# Antibody Fv mutations against a Methanobacterium RelE/StbE toxin

The target is a RelE/StbE family mRNA interferase toxin from a Methanobacterium type II toxin-antitoxin system.

Target sequence: MTFFLDVSDEAKHRLRKLKKKDPELTKRILKKFDLIIKNPYHYEVLKGDLHDARKAPVGDKYRIIFDIHEDEKSVIILLFGHRKDIYTKNELFKAFQKSKKRR

Starting Fv, with each chain numbered sequentially: VH: EVKLVESGGGLVQPGGSRKLSCAASGFTLNDYNMAWVRQAPGKGPEWVAFIHAFFDNKYYADTVTGRFTISRENAKNTLYLEMSSLRSEDTAMYYCARMLDRNSDDDEDEYWGQGTSVTVSS VL: DVVMTQTPLSLPVSLGDQASISCRSSQSLLSSSGENRLHWYLQKPGQSPKLLIYKLSNRASGVPDRFSGSGSGTDFTLKISRVEAEDLGVYFCSQNLQGMQTFGGGTKLEIK

The predicted pose of the binder on its target:
């Protein structure tokens, strides 16, 4: 079953910038969105301040962080970025808090 | 000022094809979730096709799946609906719409075009 | 799909009357965060539908305060405290909790 895709404002902003800078990475990220919505529970659950959010890899270096809204049958892409620093980005926690309030 | 203008409707025979266009101005079409919504005479509106902001993830009503295709052309800021294998029950006013974003914290108005009429009749 | 059912189909009124329109959904529209994902639209003759009330009770921009929405779960009501000529037309309820939005069949508000 395919979930409906939603994208946070923070992730949309990053996508607009990345599209111009690195079209190939953008294609890989968007392709992963398609895989995530087909089987979102496949991906690892995060702990701590991001508990219940999930991560999906894009190659070795990048991660997509997302949340699942079962009642809406939707996935919300919270943010994407380099694995070394994505988990400390204020943008991610802002998007996550908005997603939790929406639930 | 946000504006959506549909065109390409008209009379068509059953089994025929049509391509509707929606010219958008006052905003960048690729930045928003967009839809085609139809309304048969005397009936409520029905979403028939939806396309996500930024990429080509698409959804279709069961009544049109396999026959209709939504697309956009970002260079022209234009949304399209390609319709094939048309049936009498596809007769409706077709609207292009920028719909509410479920993710937005702020109130956000919807914008609908004036519509273009498609009549499928033998 | 979530089915939206409106009553009445036609509501004749005199100007200045209070009007009340009912909408029922085939399943709850209450999200896990406590929001009712129920919206109201007005379609005036010869025009496209326009958003009137979103998320149960929030008036869209430019909508007068004589319009109010209420209800919960599966039963919803739109009230107009003093009907004016500009309020005449067809009212639709809709949901966007799951998937593509679905709409009711409409209630025509018309002069007696």
């Amino acid at each position: 079953m395919t979930f409906f895709l939603d994208v946070s404002d923070e992730a949309k902003h990053r996508l607009r910038k990345l599209k111009k800078k690195d079209p190939e990475l953008t294609k890989r990220i968007l392709k992963k969105f398609d895989l995530i919505i087909k089987n979102p529970y496949h991906y690892e659950v995060l702990k701590g301040d991001l508990h219940d959010a999930r991560k999906a890899p894009v190659g070795d270096k990048y991660r997509i962080i997302f949340d699942i809204h079962e009642d809406e049958k939707s996935v919300i892409i919270l943010l994407f970025g380099h694995r070394k620093d994505i988990y400390t980005k204020n943008e991610l926690f802002k998007a996550f808090q908005k997603s939790k309030k929406r639930r | 000022e946000v504006k959506l203008v549909e065109s390409g409707g008209g009379l068509v025979q059953p089994g025929g094809s049509r391509k509707l266009s929606c010219a958008a101005s006052g905003f960048t079409l690729n930045d928003y979730n967009m839809a085609w919504v139809r309304q048969a005479p005397g009936k409520g509106p029905e979403w028939v096709a939806f396309i996500h902001a930024f990429f080509d993830n698409k959804y279709y009503a069961d009544t049109v799946t396999g026959r209709f295709t939504i697309s956009r052309e970002n260079a022209k800021n234009t949304l399209y609906l390609e319709m094939s294998s048309l049936r009498s029950e596809d007769t409706a006013m077709y609207y292009c719409a920028r719909m509410l974003d479920r993710n937005s914290d702020d109130d956000e108005d919807e914008y609908w075009g004036q519509g273009t009429s498609v009549t499928v009749s033998s | 799909d979530v089915v939206m059912t409106q009553t009445p189909l036609s509501l004749p009124v005199s100007l200045g009357d209070q009007a009340s329109i009912s909408c029922r959904s085939s399943q709850s529209l209450l999200s896990s965060s406590g929001e009712n994902r129920l919206h109201w639209y007005l379609q005036k003759p010869g025009q496209s539908p326009k958003l009137l009330i979103y998320k149960l009770s929030n008036r869209a921009s430019g909508v007068p305060d004589r319009f109010s929405g209420s209800g919960s779960g599966t039963d919803f009501t739109l009230k107009i405290s003093r009907v004016e000529a500009e309020d005449l037309g067809v009212y639709f309820c809709s949901q966007n909790l799951q998937g593509m939005q679905t709409f009711g069949g409409g209630t025509k508000l018309e002069i007696k």

All structures and binding outcomes here come from computed models of the complex, not from measurements.

## VL S31A

What happens to predicted binding in the VL S31A variant?

Result: It likely stays put. VL Ser31, in CDR-L1, only grazes target Asp71 and Arg102, and alanine similarly grazes Asp71 and Glu72. The hydroxyl seems dispensable here. The starting design remains the parent sequence.

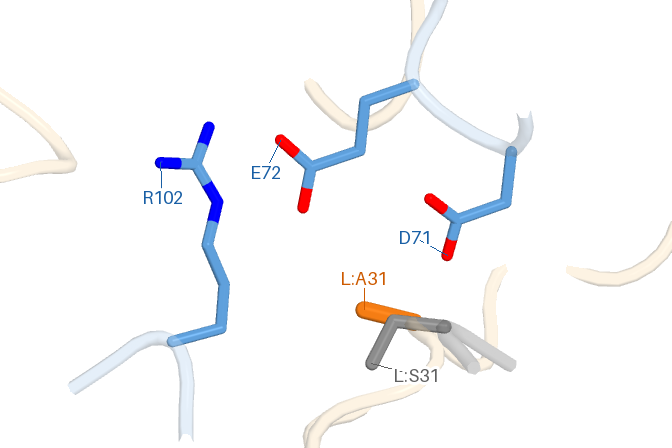
VL S31A, with the old side chain in gray, the new one in orange and target Asp71, Glu72 and Arg102 in blue. Each close-up shows one of several predicted models, with close polar atoms joined by dashes; some don't hold up in repeat predictions, and the text doesn't count them.

## VL S33N

What is VL S33N expected to do to binding?

Result: Likely very little. Like serine, asparagine at this CDR-L1 position hydrogen-bonds to the backbone of target Lys101 and Arg102 and rests against Arg102 and Arg103. A backbone hydrogen bond to target Arg103 disappears, as does VL Ser32's packing there, at no evident cost. Serine stays.

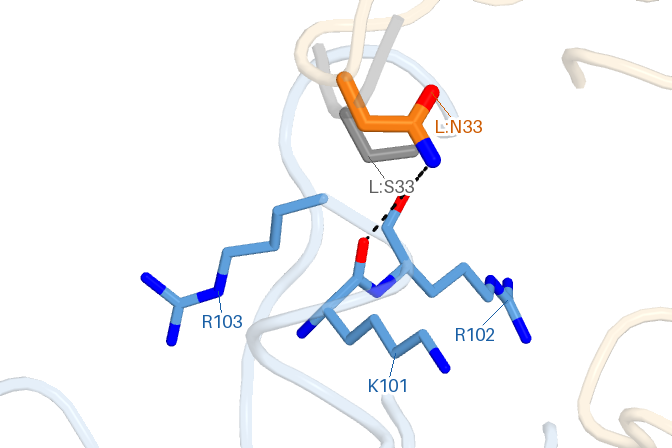
VL S33N beside target Lys101, Arg102 and Arg103.

## VH R102Y

Is VH R102Y a gain or a loss for predicted binding?

Result: Seemingly a large loss. VH Arg102, in CDR-H3, forms a salt bridge with target Asp6 and lies against Phe4, although it is also near the target's own positive Arg102. The tyrosine variant cannot be placed reliably, so its contacts are unknown. Losing the charge that pairs with Asp6 is a plausible cause. Arginine stays.

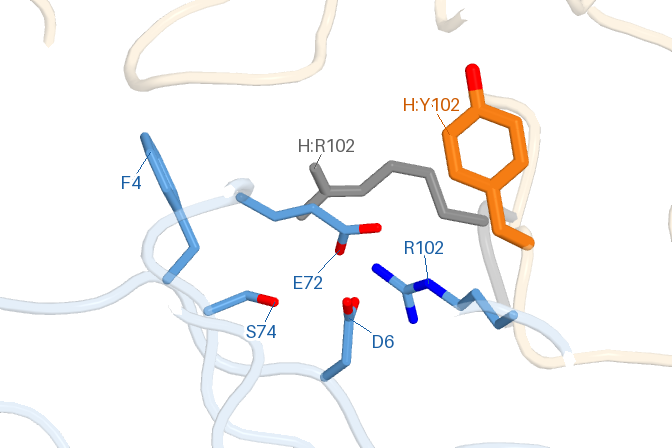
VH R102Y with target Phe4, Asp6, Glu72, Ser74 and Arg102.

## VH F55Y/VL R37G

How would VH F55Y/VL R37G change the interaction with the target?

Result: It is predicted to weaken it. In the parent sequence, VH Phe55 of CDR-H2 sits against hydrophobic target Leu5, Leu30 and Phe33, while VL Arg37 of CDR-L1 pairs with target Glu72. The variant yields no trustworthy binding geometry. Adding a hydroxyl to a greasy patch could hurt, as could removing a salt bridge, and this trial cannot separate the two. Neither mutation is kept.

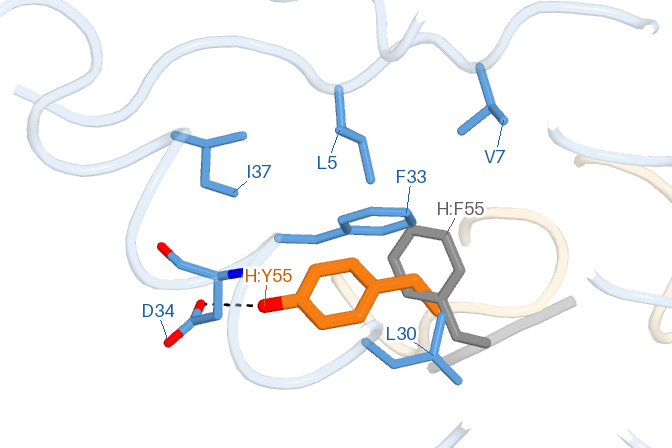
VH F55Y among target Leu5, Leu30, Phe33 and Asp34.

## VH D101E

Is it true that VH D101E would leave binding unaffected?

Result: Yes, essentially so in the prediction. Both acids at this CDR-H3 position form a salt bridge with target Lys12. The longer glutamate also avoids a close approach to negative target Asp9, without clear benefit. Aspartate stays.

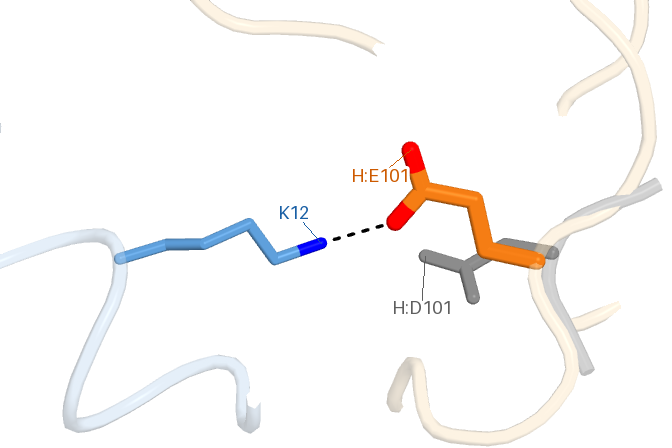
VH D101E next to target Lys12.

## VL S32L

Is the binder predicted to bind better or worse after VL S32L?

Result: Neither, it is expected to be similar. VL Ser32, in CDR-L1, uses its side chain to hydrogen-bond with target Asp71 and the Arg103 backbone. Leucine packs against both residues instead and preserves the main-chain bond to Asp71, while VL Ser33 stops packing on target Arg103. Nonpolar contact may offset the missing polar bonds. The mutation is not kept.

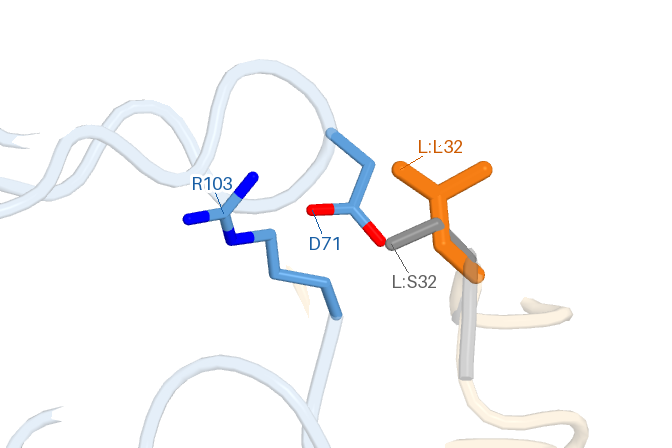
VL S32L with target Asp71 and Arg103.

## VH F50L

What happens to modelled binding in the VH F50L variant?

Result: It likely holds steady. Phenylalanine and leucine at this CDR-H2 position both press against target Phe4, suggesting that hydrophobic contact suffices without an aromatic ring. Phenylalanine stays.

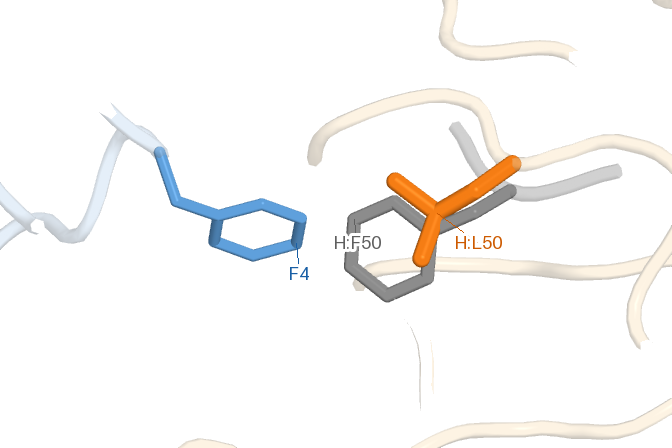
VH F50L against target Phe4.

## VH F55S/D106E

What is VH F55S/D106E expected to do to binding?

Result: Likely enhance it greatly. VH Ser55 gives up phenylalanine's hydrophobic packing and only brushes target Leu5, Leu30 and Asp34. In CDR-H3, VH Asp106 has no consistent target contact, whereas the longer glutamate hydrogen-bonds to target His13 and packs against Asp9, despite their shared charge.

Elsewhere, VH Asp101 and Arg102 lose their close approaches to like charges. VL Ser32 shifts its backbone bond from target Asp71 to Glu72, which VL Leu97 now also touches. Extra reach, reduced bulk or both may let the Fv settle better, but neither mutation can be credited alone. Both enter the parent sequence.

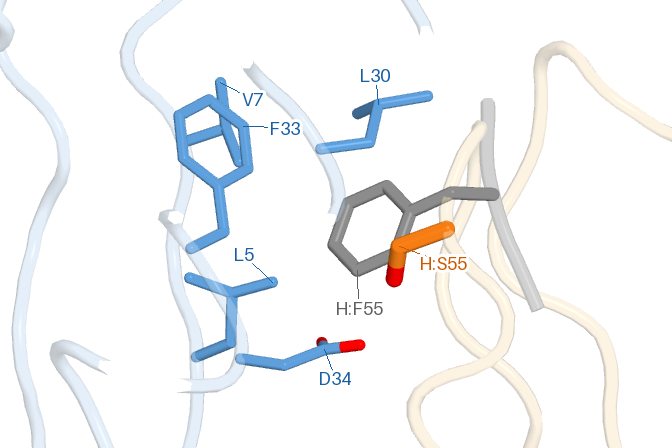
VH F55S near target Leu5, Leu30, Phe33 and Asp34.

## VH H52N

Is VH H52N a gain or a loss for computed binding?

Result: Seemingly a gain. Like histidine, asparagine at this CDR-H2 position packs against target Leu5 and hydrogen-bonds to its backbone. VH Asn57 loses a hydrogen bond to target Asp34, and VH Arg102 comes off target Phe4. A smaller polar group may fit this strand more comfortably, though the contacts do not explain the gain. The mutation joins the parent sequence.

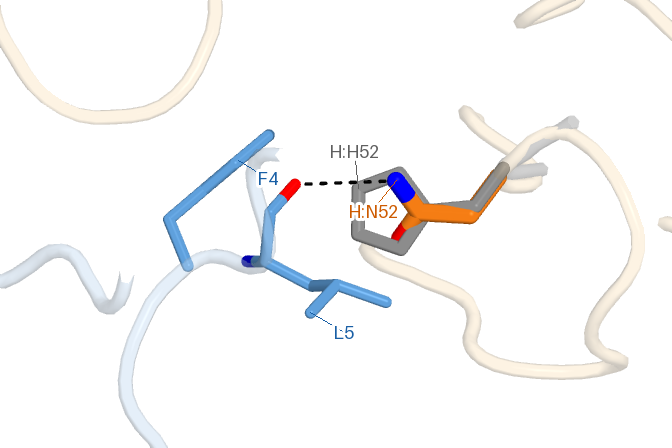
VH H52N alongside target Phe4 and Leu5.

## VH S104T/VL S33G

How would VH S104T/VL S33G change the interaction with the target?

Result: It is expected to weaken it. Threonine preserves the hydrogen bond from VH Ser104, in CDR-H3, to target Asp9 and adds a backbone bond to target Arg102. VL Ser33 by now only skims target Lys98, Lys101 and Arg102, and glycine makes a main-chain bond with Arg103. These added bonds leave the decline unexplained, though threonine's branching or glycine's flexibility might carry a cost. Neither mutation is kept.

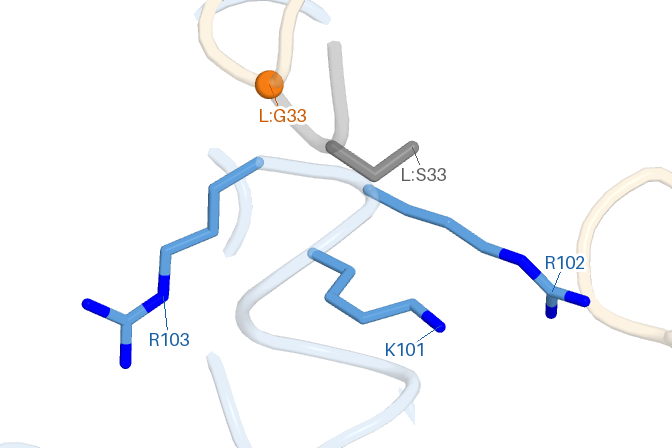
VL S33G near target Lys101, Arg102 and Arg103, with the old binder overlaid on the new pose.

## VH Y32N/S104G

Is it true that VH Y32N/S104G would leave binding unaffected?

Result: No, predicted binding drops sharply. Neither tyrosine nor asparagine at VH position 32, in CDR-H1, holds a lasting target contact. Glycine at VH 104 loses the hydrogen bond to target Asp9, and neighboring VH Asp105 loses its backbone bond to Asp9 and its salt bridge with Lys98. VH Asp101 again approaches the like-charged Asp9, while VL Ser33 gains a bond to the target Lys101 backbone. A loosened CDR-H3 would fit this pattern, but an indirect effect of Y32N cannot be excluded. Both mutations are dropped.

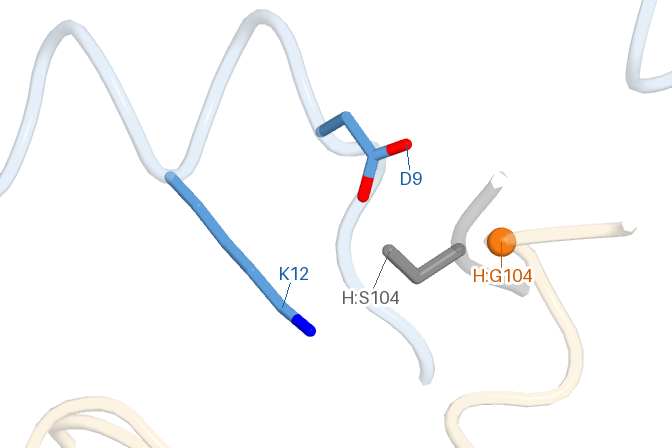
VH S104G with target Asp9 and Lys12.

## VH D101L/VL S33L

Is the binder predicted to bind better or worse after VH D101L/VL S33L?

Result: Much worse, according to the prediction. Leucine at VH 101 cannot form the salt bridge and hardly reaches target Lys12. VL Leu33 packs against target Arg102 and Arg103, where serine makes only glancing contacts. VH Phe54 also leaves target Arg16, while VH Ser55 gains a hydrogen bond to Asp34. Since glutamate is tolerated at VH 101, the lost charge is a reasonable suspect, though the mutations are not separated. Neither is kept.

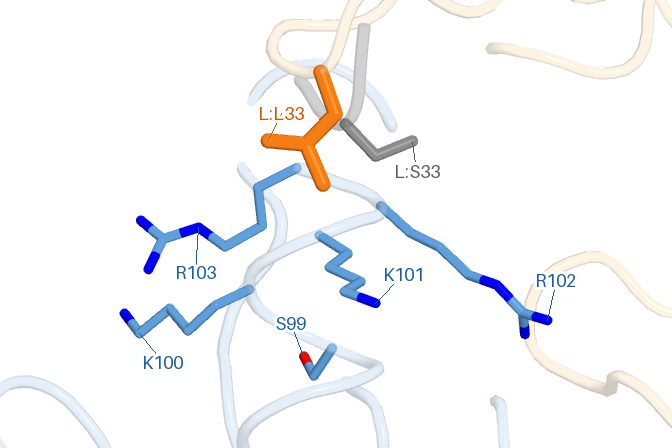
VL S33L beside target Lys101, Arg102 and Arg103, with the old binder overlaid on the new pose.

## VL S33N on the current parent sequence

What happens to predicted binding when VL S33N accompanies VH H52N/F55S/D106E?

Result: It likely stays about level. Serine lightly touches target Lys98, Lys101 and Arg102, and asparagine is just as loosely placed near Lys98, Ser99 and Arg102. The target's tail seems indifferent between these small polar residues. Serine stays.

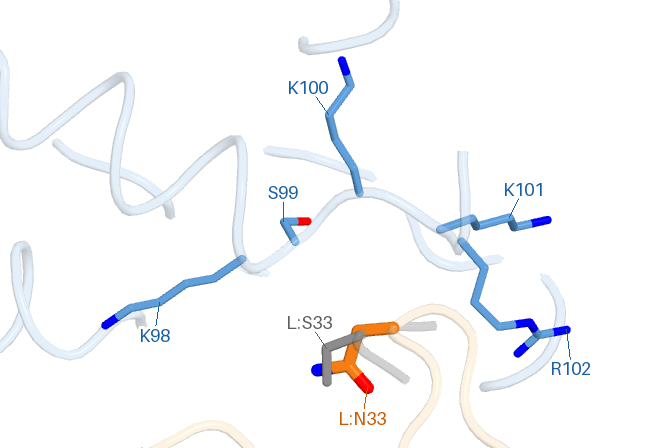
VL S33N near the target stretch from Lys98 to Arg102.

## VH M99P

What is VH M99P expected to do to binding?

Result: Likely enhance it. Neither methionine nor proline at the base of CDR-H3 makes a sustained target contact, so direct interactions offer no explanation. Proline restricts the backbone and may help hold the loop in its binding shape. The mutation joins the parent sequence.

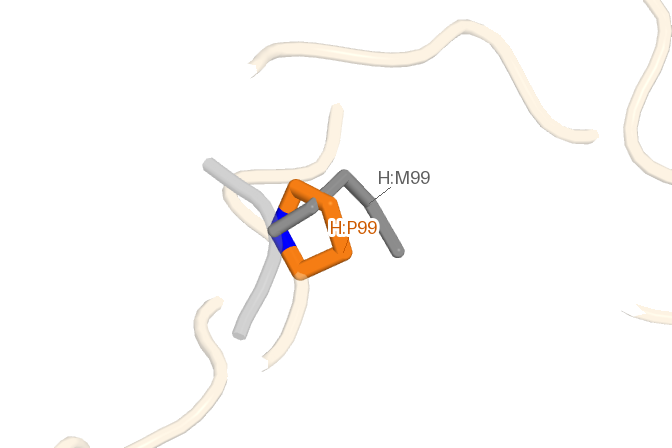
VH M99P, with no target residue close enough to be drawn.

## VH Y59D

Is VH Y59D a gain or a loss for modelled binding?

Result: Seemingly a heavy loss. VH Tyr59, in CDR-H2, lies against target Phe4 and hydrogen-bonds to the backbone of Phe3 and Leu5. Aspartate still touches Phe4 but loses those bonds, probably because it is too short and lacks a hydroxyl donor. VH Asn103 also loses its bond to target Asp6, VH Asp101 nears that same acid, and VH Arg102 returns to target Phe4. Tyrosine stays.

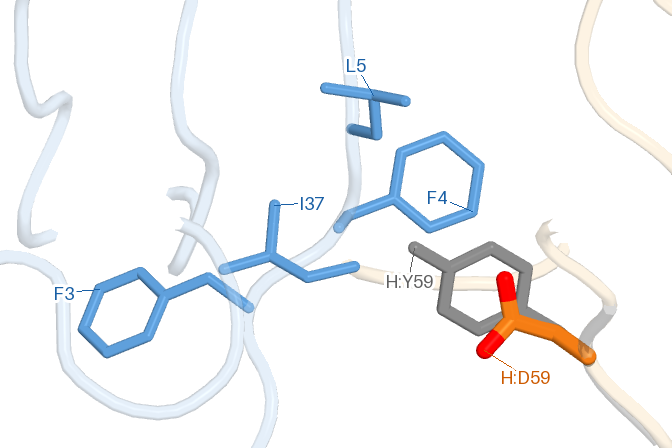
VH Y59D with target Phe3, Phe4, Leu5 and Ile37.

## Which design comes out ahead?

The best design carries VH H52N/F55S/M99P/D106E with VL unchanged. It is predicted to bind far better than the start, with a confidently modelled interface.

Final sequence: VH: EVKLVESGGGLVQPGGSRKLSCAASGFTLNDYNMAWVRQAPGKGPEWVAFINAFSDNKYYADTVTGRFTISRENAKNTLYLEMSSLRSEDTAMYYCARPLDRNSDEDEDEYWGQGTSVTVSS VL: DVVMTQTPLSLPVSLGDQASISCRSSQSLLSSSGENRLHWYLQKPGQSPKLLIYKLSNRASGVPDRFSGSGSGTDFTLKISRVEAEDLGVYFCSQNLQGMQTFGGGTKLEIK

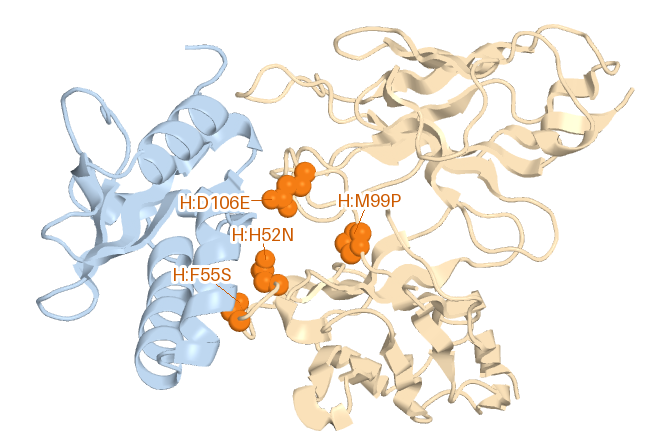
The final complex, with the target in pale blue, the binder in pale orange and side chains that differ from the start as orange spheres.

## What does this target want from a binder?

Along the target's Phe3 to Asp6 stretch, the predictions favor backbone hydrogen bonds from VH Tyr59 and Asn52, a hydrophobic residue at VH 50 against Phe4, and VH Arg102 and Asn103 meeting Asp6.

On the adjoining target helix, they favor an acid at VH 101 for Lys12 and serine at VH 104 for Asp9. The final model also has VH Glu106 reaching His13, VH Asp31 pairing with Arg16 and Lys19, and VH Phe54 packing along that helix. Proline is favored at VH 99, as is serine at VH 55 when paired with VH Glu106.

Elsewhere in the model, VH Asp105 pairs with target Lys98, while VL Arg37, Leu97 and Gln98 gather around target Glu72. VL positions 31 to 33 tolerate the single mutations tried but show no gain.

The predictions argue most directly against VH R102Y and Y59D. On the less certain evidence of paired mutations, they also discourage removing the acid at VH 101, the serine at VH 104 or the arginine at VL 37.